# A nanobody against a Bacillota toxin

## The target and its site

Our target is a toxin from Bacillota, and our binder is a nanobody of 117 residues. Every structure and every effect on binding here comes from computation rather than experiment.

The target sequence: MPTTEEIEKYLELVRLFIVEDKVDFIKGSDEKYTLGKLGISITDAFEMVKDLDVKNYYRGPSPDHRYPSQQVWEFGIPEIFEDEIPPHRDLYVKLTFRNTRGDLLMMSFHKARDLITYPYK

The starting nanobody: QVQLVESGGGLVQPGGSLRLSCAASRSLSNIILAGWYRQAPGKERESVASHYSDDRTIYADSVKGRFTISRDNAKNTVYLQMNSLKPEDTAVYYCTTFDLRTSRFSWGQGTQVTVSS

In silico complex, binder last:
Amino acid sequence: MPTTEEIEKYLELVRLFIVEDKVDFIKGSDEKYTLGKLGISITDAFEMVKDLDVKNYYRGPSPDHRYPSQQVWEFGIPEIFEDEIPPHRDLYVKLTFRNTRGDLLMMSFHKARDLITYPYK
Amino acid sequence: QVQLVESGGGLVQPGGSLRLSCAASRSLSNIILAGWYRQAPGKERESVASHYSDDRTIYADSVKGRFTISRDNAKNTVYLQMNSLKPEDTAVYYCTTFDLRTSRFSWGQGTQVTVSS
């Protein structure tokens, strides 16, 4: 499990890529639904990611289940979906840096499907 | 896994200079972040300097204008040039890197810097 210093440094790197517009966003159905439900753009979603802190850390780095060669970091933002029941109220965010593309991919941006735990809250 | 070995620490008088080196066991071409941390006795480890792949550098306020981080990709080495050293700079200095392929940080074993008259 990464230390708080490592999470802070990771998030600094994430913010750097967002500021430089070296980002991409997965266009899955859950992600499109989430943008619509929150009334936000892809740019707005990345602004929310820039505000992530150590307290939002969930888990990782770990191999992605579908693409095991990709290493992902997972975060949660609590109580985004107040019309849902627990555990679905939190926003789940999954990030990966893609070496060959030289960018940061927001791989997931949707309501939590499972309980998100926050080791450093 | 990248192995990192720091060197260049030692005893120096206030006002003196040292250059720390961090030799990487693999090419730095996949290293998006290189940095230096330090830990003084009884204190938490703190970030000192960071060098990002877009050449942005970030320094702790206590070292701005005195310390410079740089890379030499041909030698797979990260440097910390430390000038105008103060007793407050006494610490173990650690090199760290972030590798895009593994999405993990690597840490060296550290090198002692002691600034004392």
């Amino acid at each position: 499990m990464p230390t708080t210093e490592e999470i802070e440094k990771y998030l600094e790197l994430v913010r750097l890529f967002i500021v430089e517009d070296k980002v991409d966003f997965i266009k899955g159905s859950d992600e499109k639904y989430t943008l619509g439900k929150l009334g936000i753009s892809i740019t707005d979603a990345f602004e929310m990611v820039k505000d992530l802190d150590v307290k939002n850390y969930y888990r990782g780095p770990s191999p992605d289940h579908r693409y095991p060669s990709q290493q992902v970091w997972e975060f949660g933002i609590p109580e985004i979906f107040e019309d849902e029941i627990p555990p679905h109220r939190d926003l789940y965010v999954k990030l990966t840096f893609r070496n060959t593309r030289g960018d940061l991919l927001m791989m997931s941006f949707h309501k939590a499907r499972d309980l998100i735990t926050y080791p450093y809250k | 896994q990248v192995q990192l070995v720091e060197s260049g620490g030692g005893l120096v008088q206030p006002g003196g200079s040292l250059r720390l080196s961090c030799a990487a066991s693999r090419s730095l071409s996949n290293i998006i972040l290189a940095g230096w941390y330090r830990q003084a006795p009884g204190k938490e480890r703190e970030s000192v300097a960071s060098h990002y792949s877009d050449d942005r550098t970030i320094y702790a306020d206590s070292v701005k204008g005195r310390f410079t981080i740089s890379r030499d990709n041909a030698k797979n080495t990260v440097y910390l040039q430390m000038n105008s050293l103060k007793p407050e700079d006494t610490a173990v200095y650690y090199c760290t890197t972030f590798d895009l392929r593994t999405s993990r940080f690597s840490w060296g074993q550290g090198t002692q810097v002691t600034v004392s008259s």

The site combines a helical face of the toxin, including E6, K9, Y10, E12, L13, L16 and F17, with strand residues W73 and F97 and nearby P61, Q71 and N99. We number each chain sequentially, without an antibody numbering scheme. All mutations are in the nanobody, and each mutant is built on the best design so far.

## CDR3 and the hydrophobic patch

We begin with F98L in CDR3, where the phenylalanine rests against the target's Y10, L13 and F97. Predicted recognition of the target is far poorer than in the starting design. The mutant has no reliable placement on the toxin, suggesting that leucine cannot replace the flat ring in this patch.

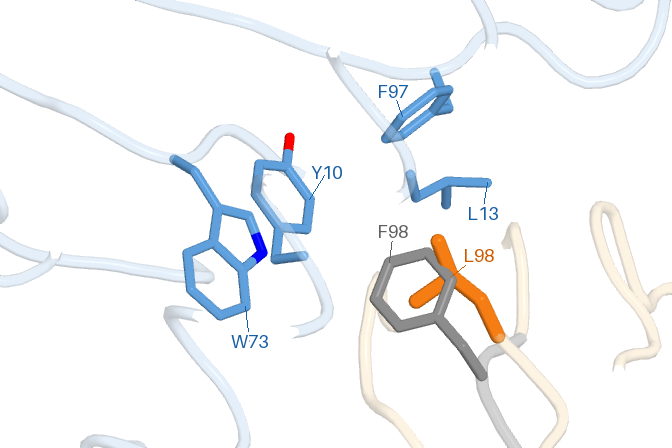
F98L near the target's Y10, L13, W73 and F97, with the old side chain gray, the new one orange and target residues blue. In every panel, a dashed line is a polar contact in that particular model; the text follows the consensus of the predictions, so the two can differ.

F98W puts a larger ring in place of the same phenylalanine. Carrying it, the nanobody is predicted to bind far worse than the starting design. Again no trustworthy complex emerges. Being aromatic is apparently not enough, and tryptophan may be too bulky.

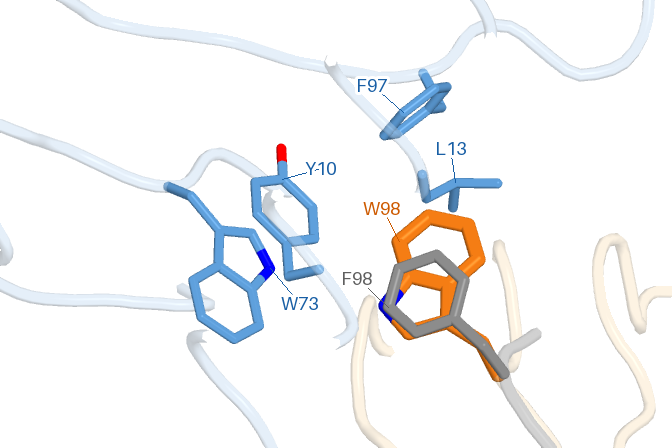
F98W beside the target's Y10, L13, W73 and F97.

## The flanks of CDR2 and CDR3

Now we pair R56Y with R101K. In CDR2, R56 lies against the target's L16 and forms a salt bridge with its E20, while R101 in CDR3 only brushes the target's Q71. The computed verdict is favorable, and we carry both mutations forward. Y56 keeps the L16 contact without the salt bridge, and K101 grazes the target's Q71 and N99. A ring may cover leucine better than arginine does, but we cannot credit either mutation alone.

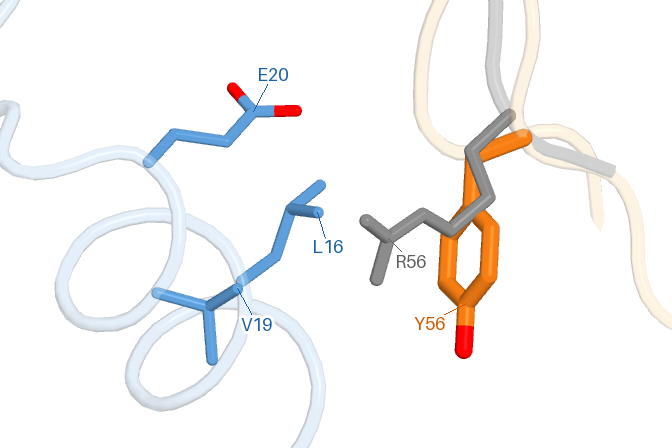
R56Y with the target's L16, V19 and E20.

T102Y and S103T change neighbors in CDR3. T102 skims the target's P61 and Q71, and S103 hydrogen bonds to its W73 through backbone and side chain. Against the best design so far, this mutant ranks far lower for predicted binding. Y102 hardly reaches Q71, and T103 leans on Q71 with no hydrogen bonding to W73. That loss is a plausible cause, though the bulky tyrosine could also contribute.

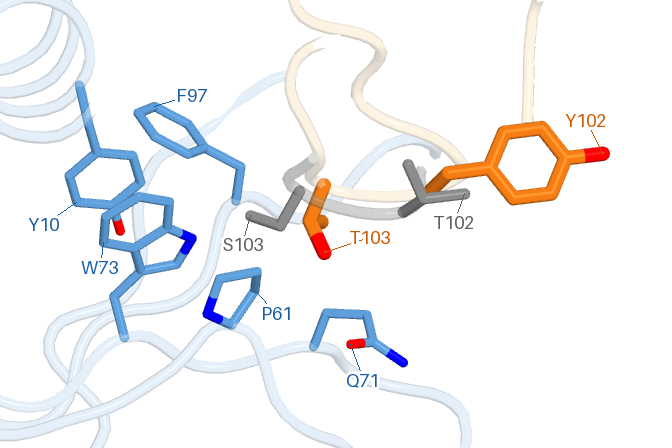
S103T and T102Y among the target's Y10, P61, Q71, W73 and F97.

Next come I32F and R104V. I32, in CDR1, sits on the target's L13 and F17, and R104, in CDR3, lies along its P61 and hydrogen bonds to that backbone. Modelled recognition is poorer than in the best design so far. F32 adds contact with the target's L16, but V104 makes no lasting contact, and the nanobody's S103 loses its backbone bond to W73. The losses along CDR3 may outweigh the extra packing, although the mutations are not tested separately.

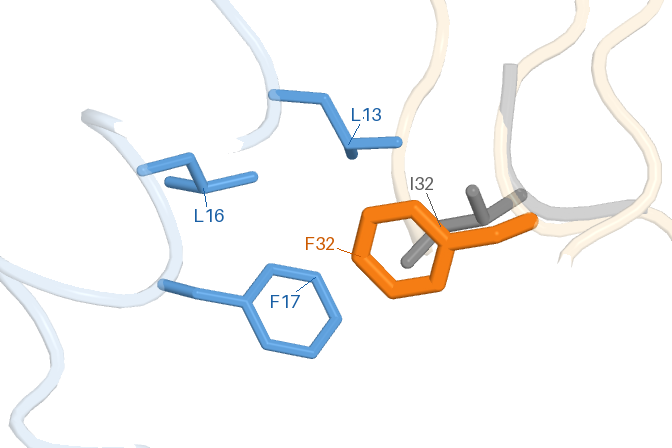
I32F with the target's L13, L16 and F17.

D54S changes a CDR2 aspartate that has no consistent contact with the toxin. With serine here, the nanobody is expected to bind far worse than the best design so far. No dependable binding position is found, and the contacts do not explain why. Perhaps the aspartate helps shape its own loop.

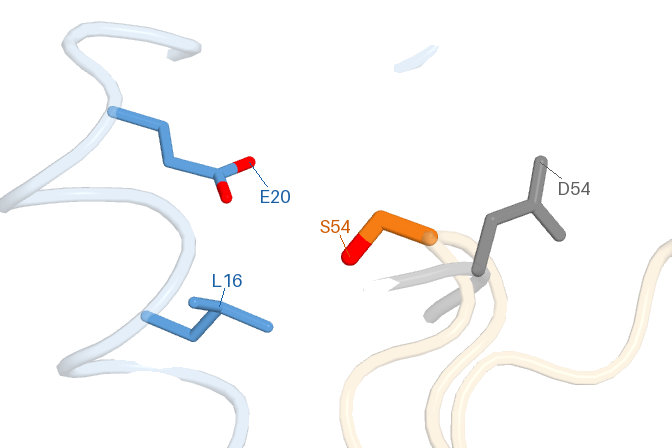
D54S, laid onto the earlier design's pose, near the target's L16 and E20.

## The helical face and the neighboring strand

F98V returns to the phenylalanine lying against the target's Y10, L13 and F97. The predicted effect on binding is strongly unfavorable, and the complex cannot be modelled with confidence. Valine, leucine and tryptophan all fare badly here, which suggests a space closely matched to phenylalanine in size and shape.

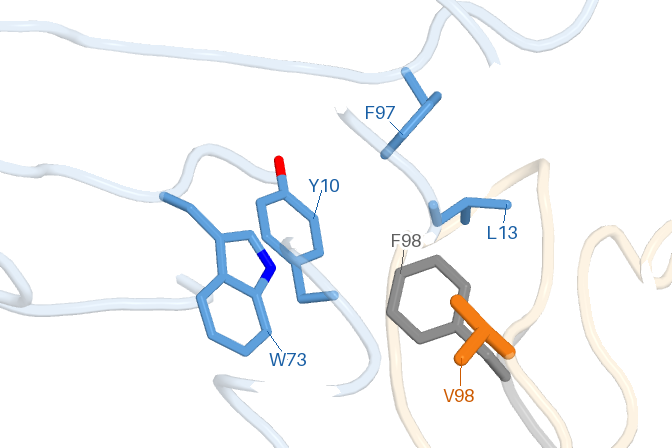
F98V beside the target's Y10, L13, W73 and F97.

L33F replaces a CDR1 leucine that rests on the target's K9. The mutant ranks below the best design so far for computed binding. F33 leaves K9 and only grazes the target's L13. The nanobody's S47 and S50 lose their hydrogen bonds to K9, and its Y52 loses its bond to the target's E12. Despite gains elsewhere, including a salt bridge from R104 to the target's E6, this ring seems to unsettle the polar network around the lysine.

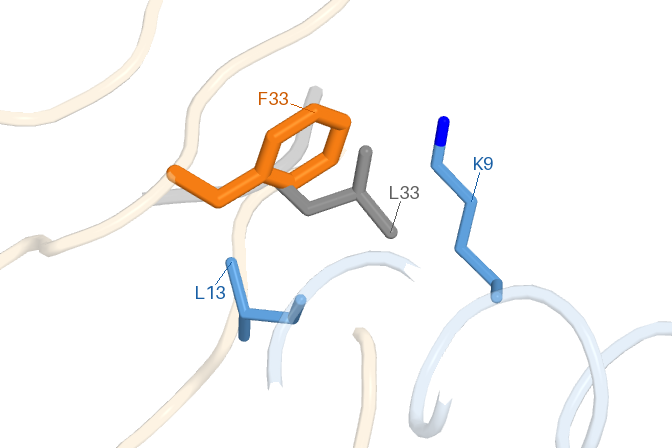
L33F with the target's K9 and L13.

L100I moves the branch point of a CDR3 side chain that touches the target's F97 and N99. Predicted recognition improves over the best design so far, so we keep it. I100 retains those contacts and adds the target's R98, while the nanobody's I32 now reaches F97 too. Branching closer to the backbone probably fits this strand more snugly.

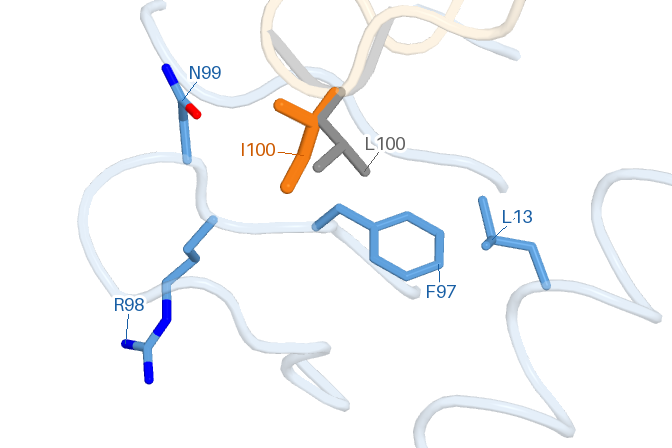
L100I with the target's L13, F97, R98 and N99.

With L33Y we revisit the leucine on the target's K9. Carrying tyrosine, the nanobody is predicted to bind better than the best design so far, and this mutation stays too. Y33 lies against both K9 and L13 of the target, and framework residue R45 gains a salt bridge to the target's E5. Given the phenylalanine result, the hydroxyl may help the ring settle beside the charged lysine, though we see no hydrogen bond from it to the toxin.

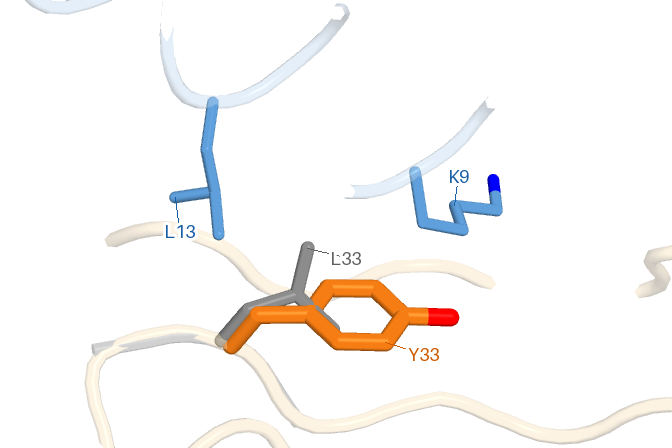
L33Y with the target's K9 and L13.

I58T changes a CDR2 isoleucine that just brushes the target's E12. The computed call is favorable, and threonine joins the best design so far. T58 has no persistent contact with the toxin, but the nanobody's Y52 gains a hydrogen bond to the target's K9. The benefit is probably indirect, with a smaller, more polar residue suiting this charged edge.

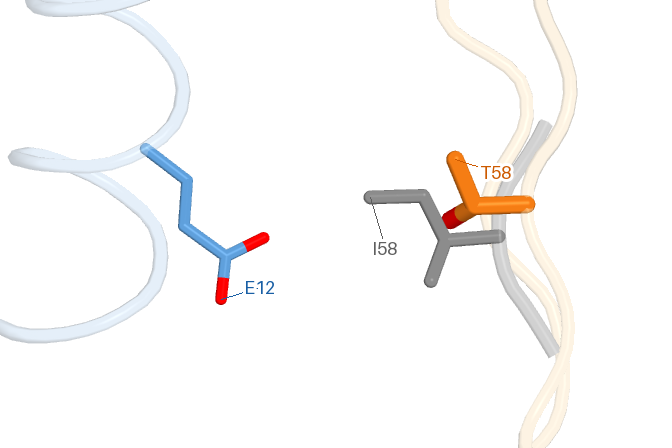
I58T near the target's E12.

I100L restores leucine where isoleucine touches the target's F97, R98 and N99. Compared with the best design so far, it ranks far lower for predicted binding. The R98 contact disappears, and a new salt bridge from the nanobody's D54 to the target's K22 does not compensate. Having made this swap in both directions, we have good reason to think that shape matters here, since the two residues are the same size.

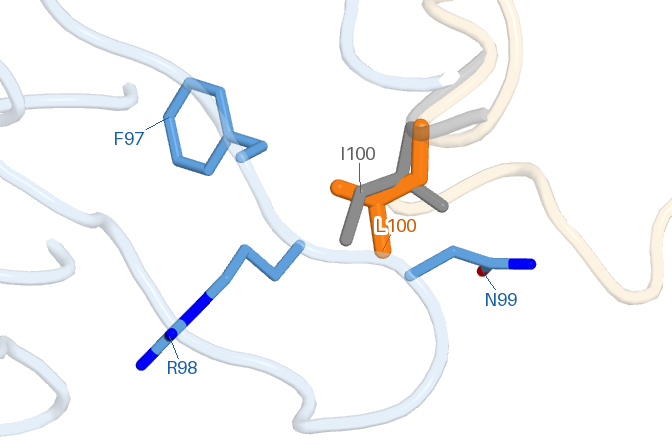
I100L with the target's F97, R98 and N99.

## Around the target's W73 and L16

F105H alters a CDR3 phenylalanine nestled among the target's E6, K9, Y10 and W73. Modelled recognition is far poorer than in the best design so far, and the mutant finds no convincing position on the toxin. Histidine is still a ring, but probably too small and polar for these aromatic neighbors and the carbon chains of the charged ones.

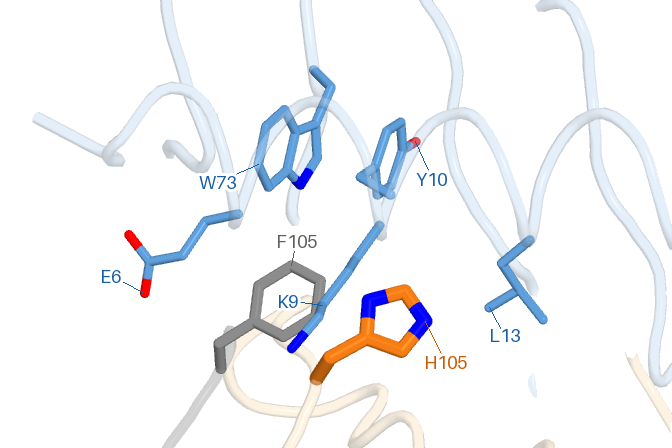
F105H among the target's E6, K9, Y10, L13 and W73.

Y56K comes together with K101H. Y56 covers the target's L16, and K101 lightly touches its Q71 and N99. With this pair, the nanobody is expected to bind far worse than the best design so far. K56 trades L16 for a salt bridge to the target's E20, and H101 only skims Q71. Other polar contacts appear, but the nanobody's I32 leaves the target's L13 and F17, and Y33 leaves K9. Charge pairs seem a poor exchange for that packing, though either mutation could be responsible.

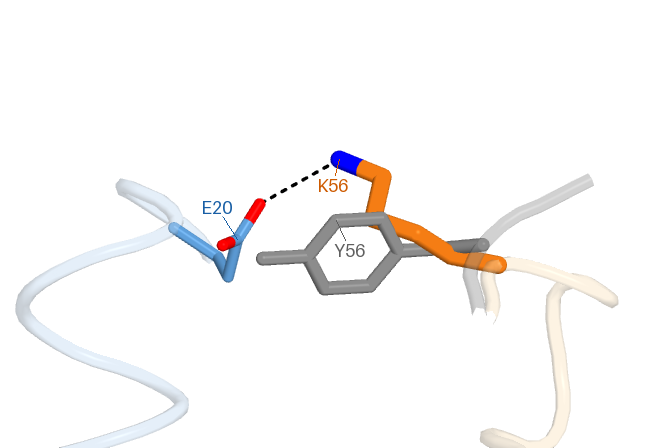
Y56K near the target's E20, with the old binder laid onto the new pose.

S103G removes a side chain that now touches the target's Q71 and hydrogen bonds to its W73. The predicted effect is strongly unfavorable. Glycine keeps only the backbone bond to W73, and the nanobody settles differently, with N30, I32 and Y33 losing their respective contacts to the target's N99, L13 and K9. The serine hydroxyl probably helps hold CDR3 in register, and glycine may also loosen the loop. This fits the earlier threonine mutant, which also lacked the side-chain bond.

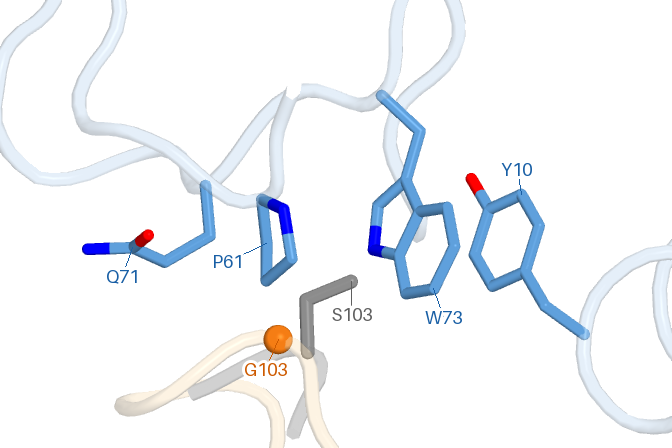
S103G with the target's Y10, P61, Q71 and W73.

## The target's K9 and N99

Y33S shrinks the tyrosine lying across the target's K9 and L13. This mutant ranks lower than the best design so far for computed binding. Serine scarcely reaches either residue, and the nanobody's Y52 loses its hydrogen bond to K9. Its D54 pairs with the target's K22 but also approaches the like-charged E20. A hydroxyl alone is apparently insufficient, so position 33 seems to benefit from tyrosine's ring and polar tip together.

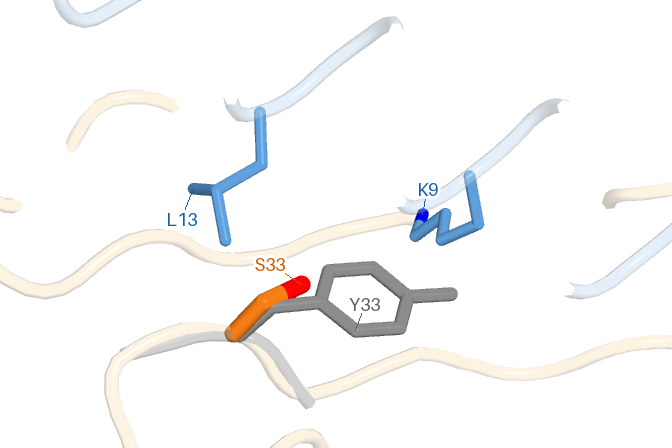
Y33S with the target's K9 and L13.

N30M and S50T change two hydrogen-bonding residues: N30 in CDR1 bonds to the target's N99, and S50 in CDR2 to its K9. Predicted recognition is far poorer than in the best design so far. M30 merely rests against N99, and T50 loses its hold on K9. Although the nanobody's Y37 picks up a bond to that lysine, Y33 comes off it, and R45 parts from the target's E5. Disturbance around K9 is a likely cause, but the pair leaves this open.

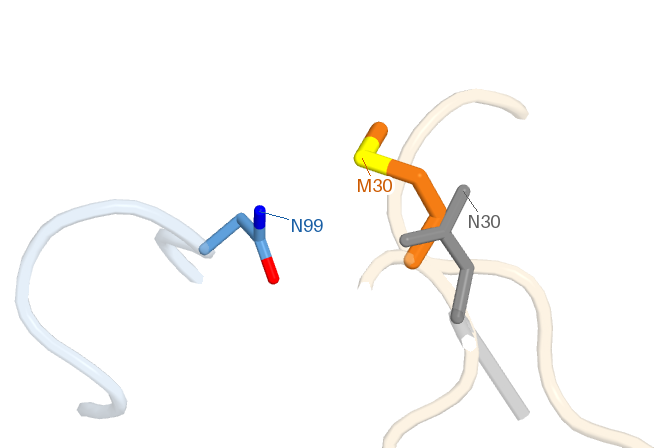
N30M beside the target's N99.

N30T changes only the asparagine bonded to the target's N99. The nanobody is predicted to bind about as well as the best design so far, which we retain. T30 makes just a glancing contact, so this hydrogen bond appears dispensable. That points toward S50T in the previous mutant, although methionine's bulk could have its own cost.

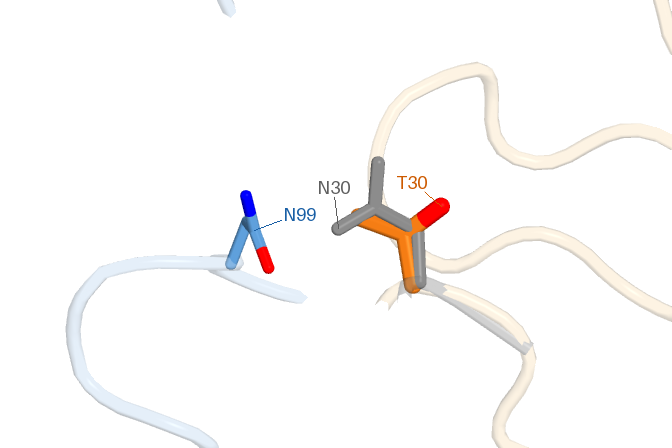
N30T beside the target's N99.

F105I puts a branched aliphatic side chain in place of the ring among the target's E6, K9, Y10 and W73. The computed verdict is strongly unfavorable. I105 touches only K9, and the nanobody moves, drawing I32 off the target's L13 and Y33 off its K9. Together with the histidine result, this suggests that the position needs a ring that is both large and nonpolar.

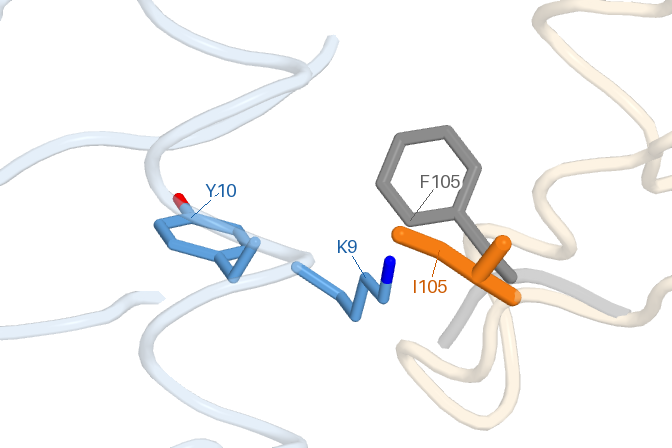
F105I near the target's K9 and Y10, with the old binder laid onto the new pose.

## The whole interface

The best design overall carries L33Y, R56Y, I58T, L100I and R101K. It is predicted to bind far better than the starting nanobody, with a confidently modelled interface.

Its sequence: QVQLVESGGGLVQPGGSLRLSCAASRSLSNIIYAGWYRQAPGKERESVASHYSDDYTTYADSVKGRFTISRDNAKNTVYLQMNSLKPEDTAVYYCTTFDIKTSRFSWGQGTQVTVSS

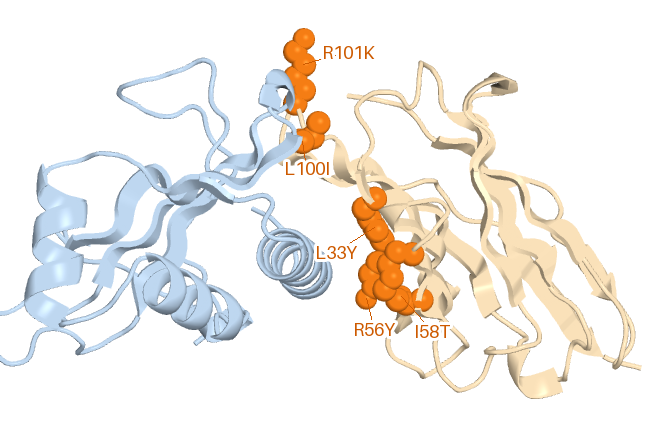
The final complex, with the target pale blue, the nanobody pale orange and side chains that differ from the start as orange spheres.

So what does this toxin want from a binder? The predictions favor a CDR3 built around two phenylalanines: F98 against the target's Y10, L13 and F97, and F105 among its E6, K9, Y10 and W73. They also favor isoleucine at 100 along the target's strand, and serine at 103 hydrogen bonding to its W73.

On the helical face, they favor tyrosine at 33 across the target's K9 and L13, with the nanobody's S50 and Y52 bonding to that lysine and I32 covering the target's L13 and F17. Small, polar threonine is preferred to isoleucine at 58. Tyrosine at 56 over the target's L16, lysine at 101 and arginine at 104 are supported only by paired mutations, while position 30 accepts either asparagine or threonine.

The predictions argue against resizing either phenylalanine, stripping the side chain from S103, or assuming that D54 is free to change because it makes little contact. Above all, they discourage giving up close hydrophobic packing or the hydrogen bonds around the target's K9 in exchange for salt bridges at the rim.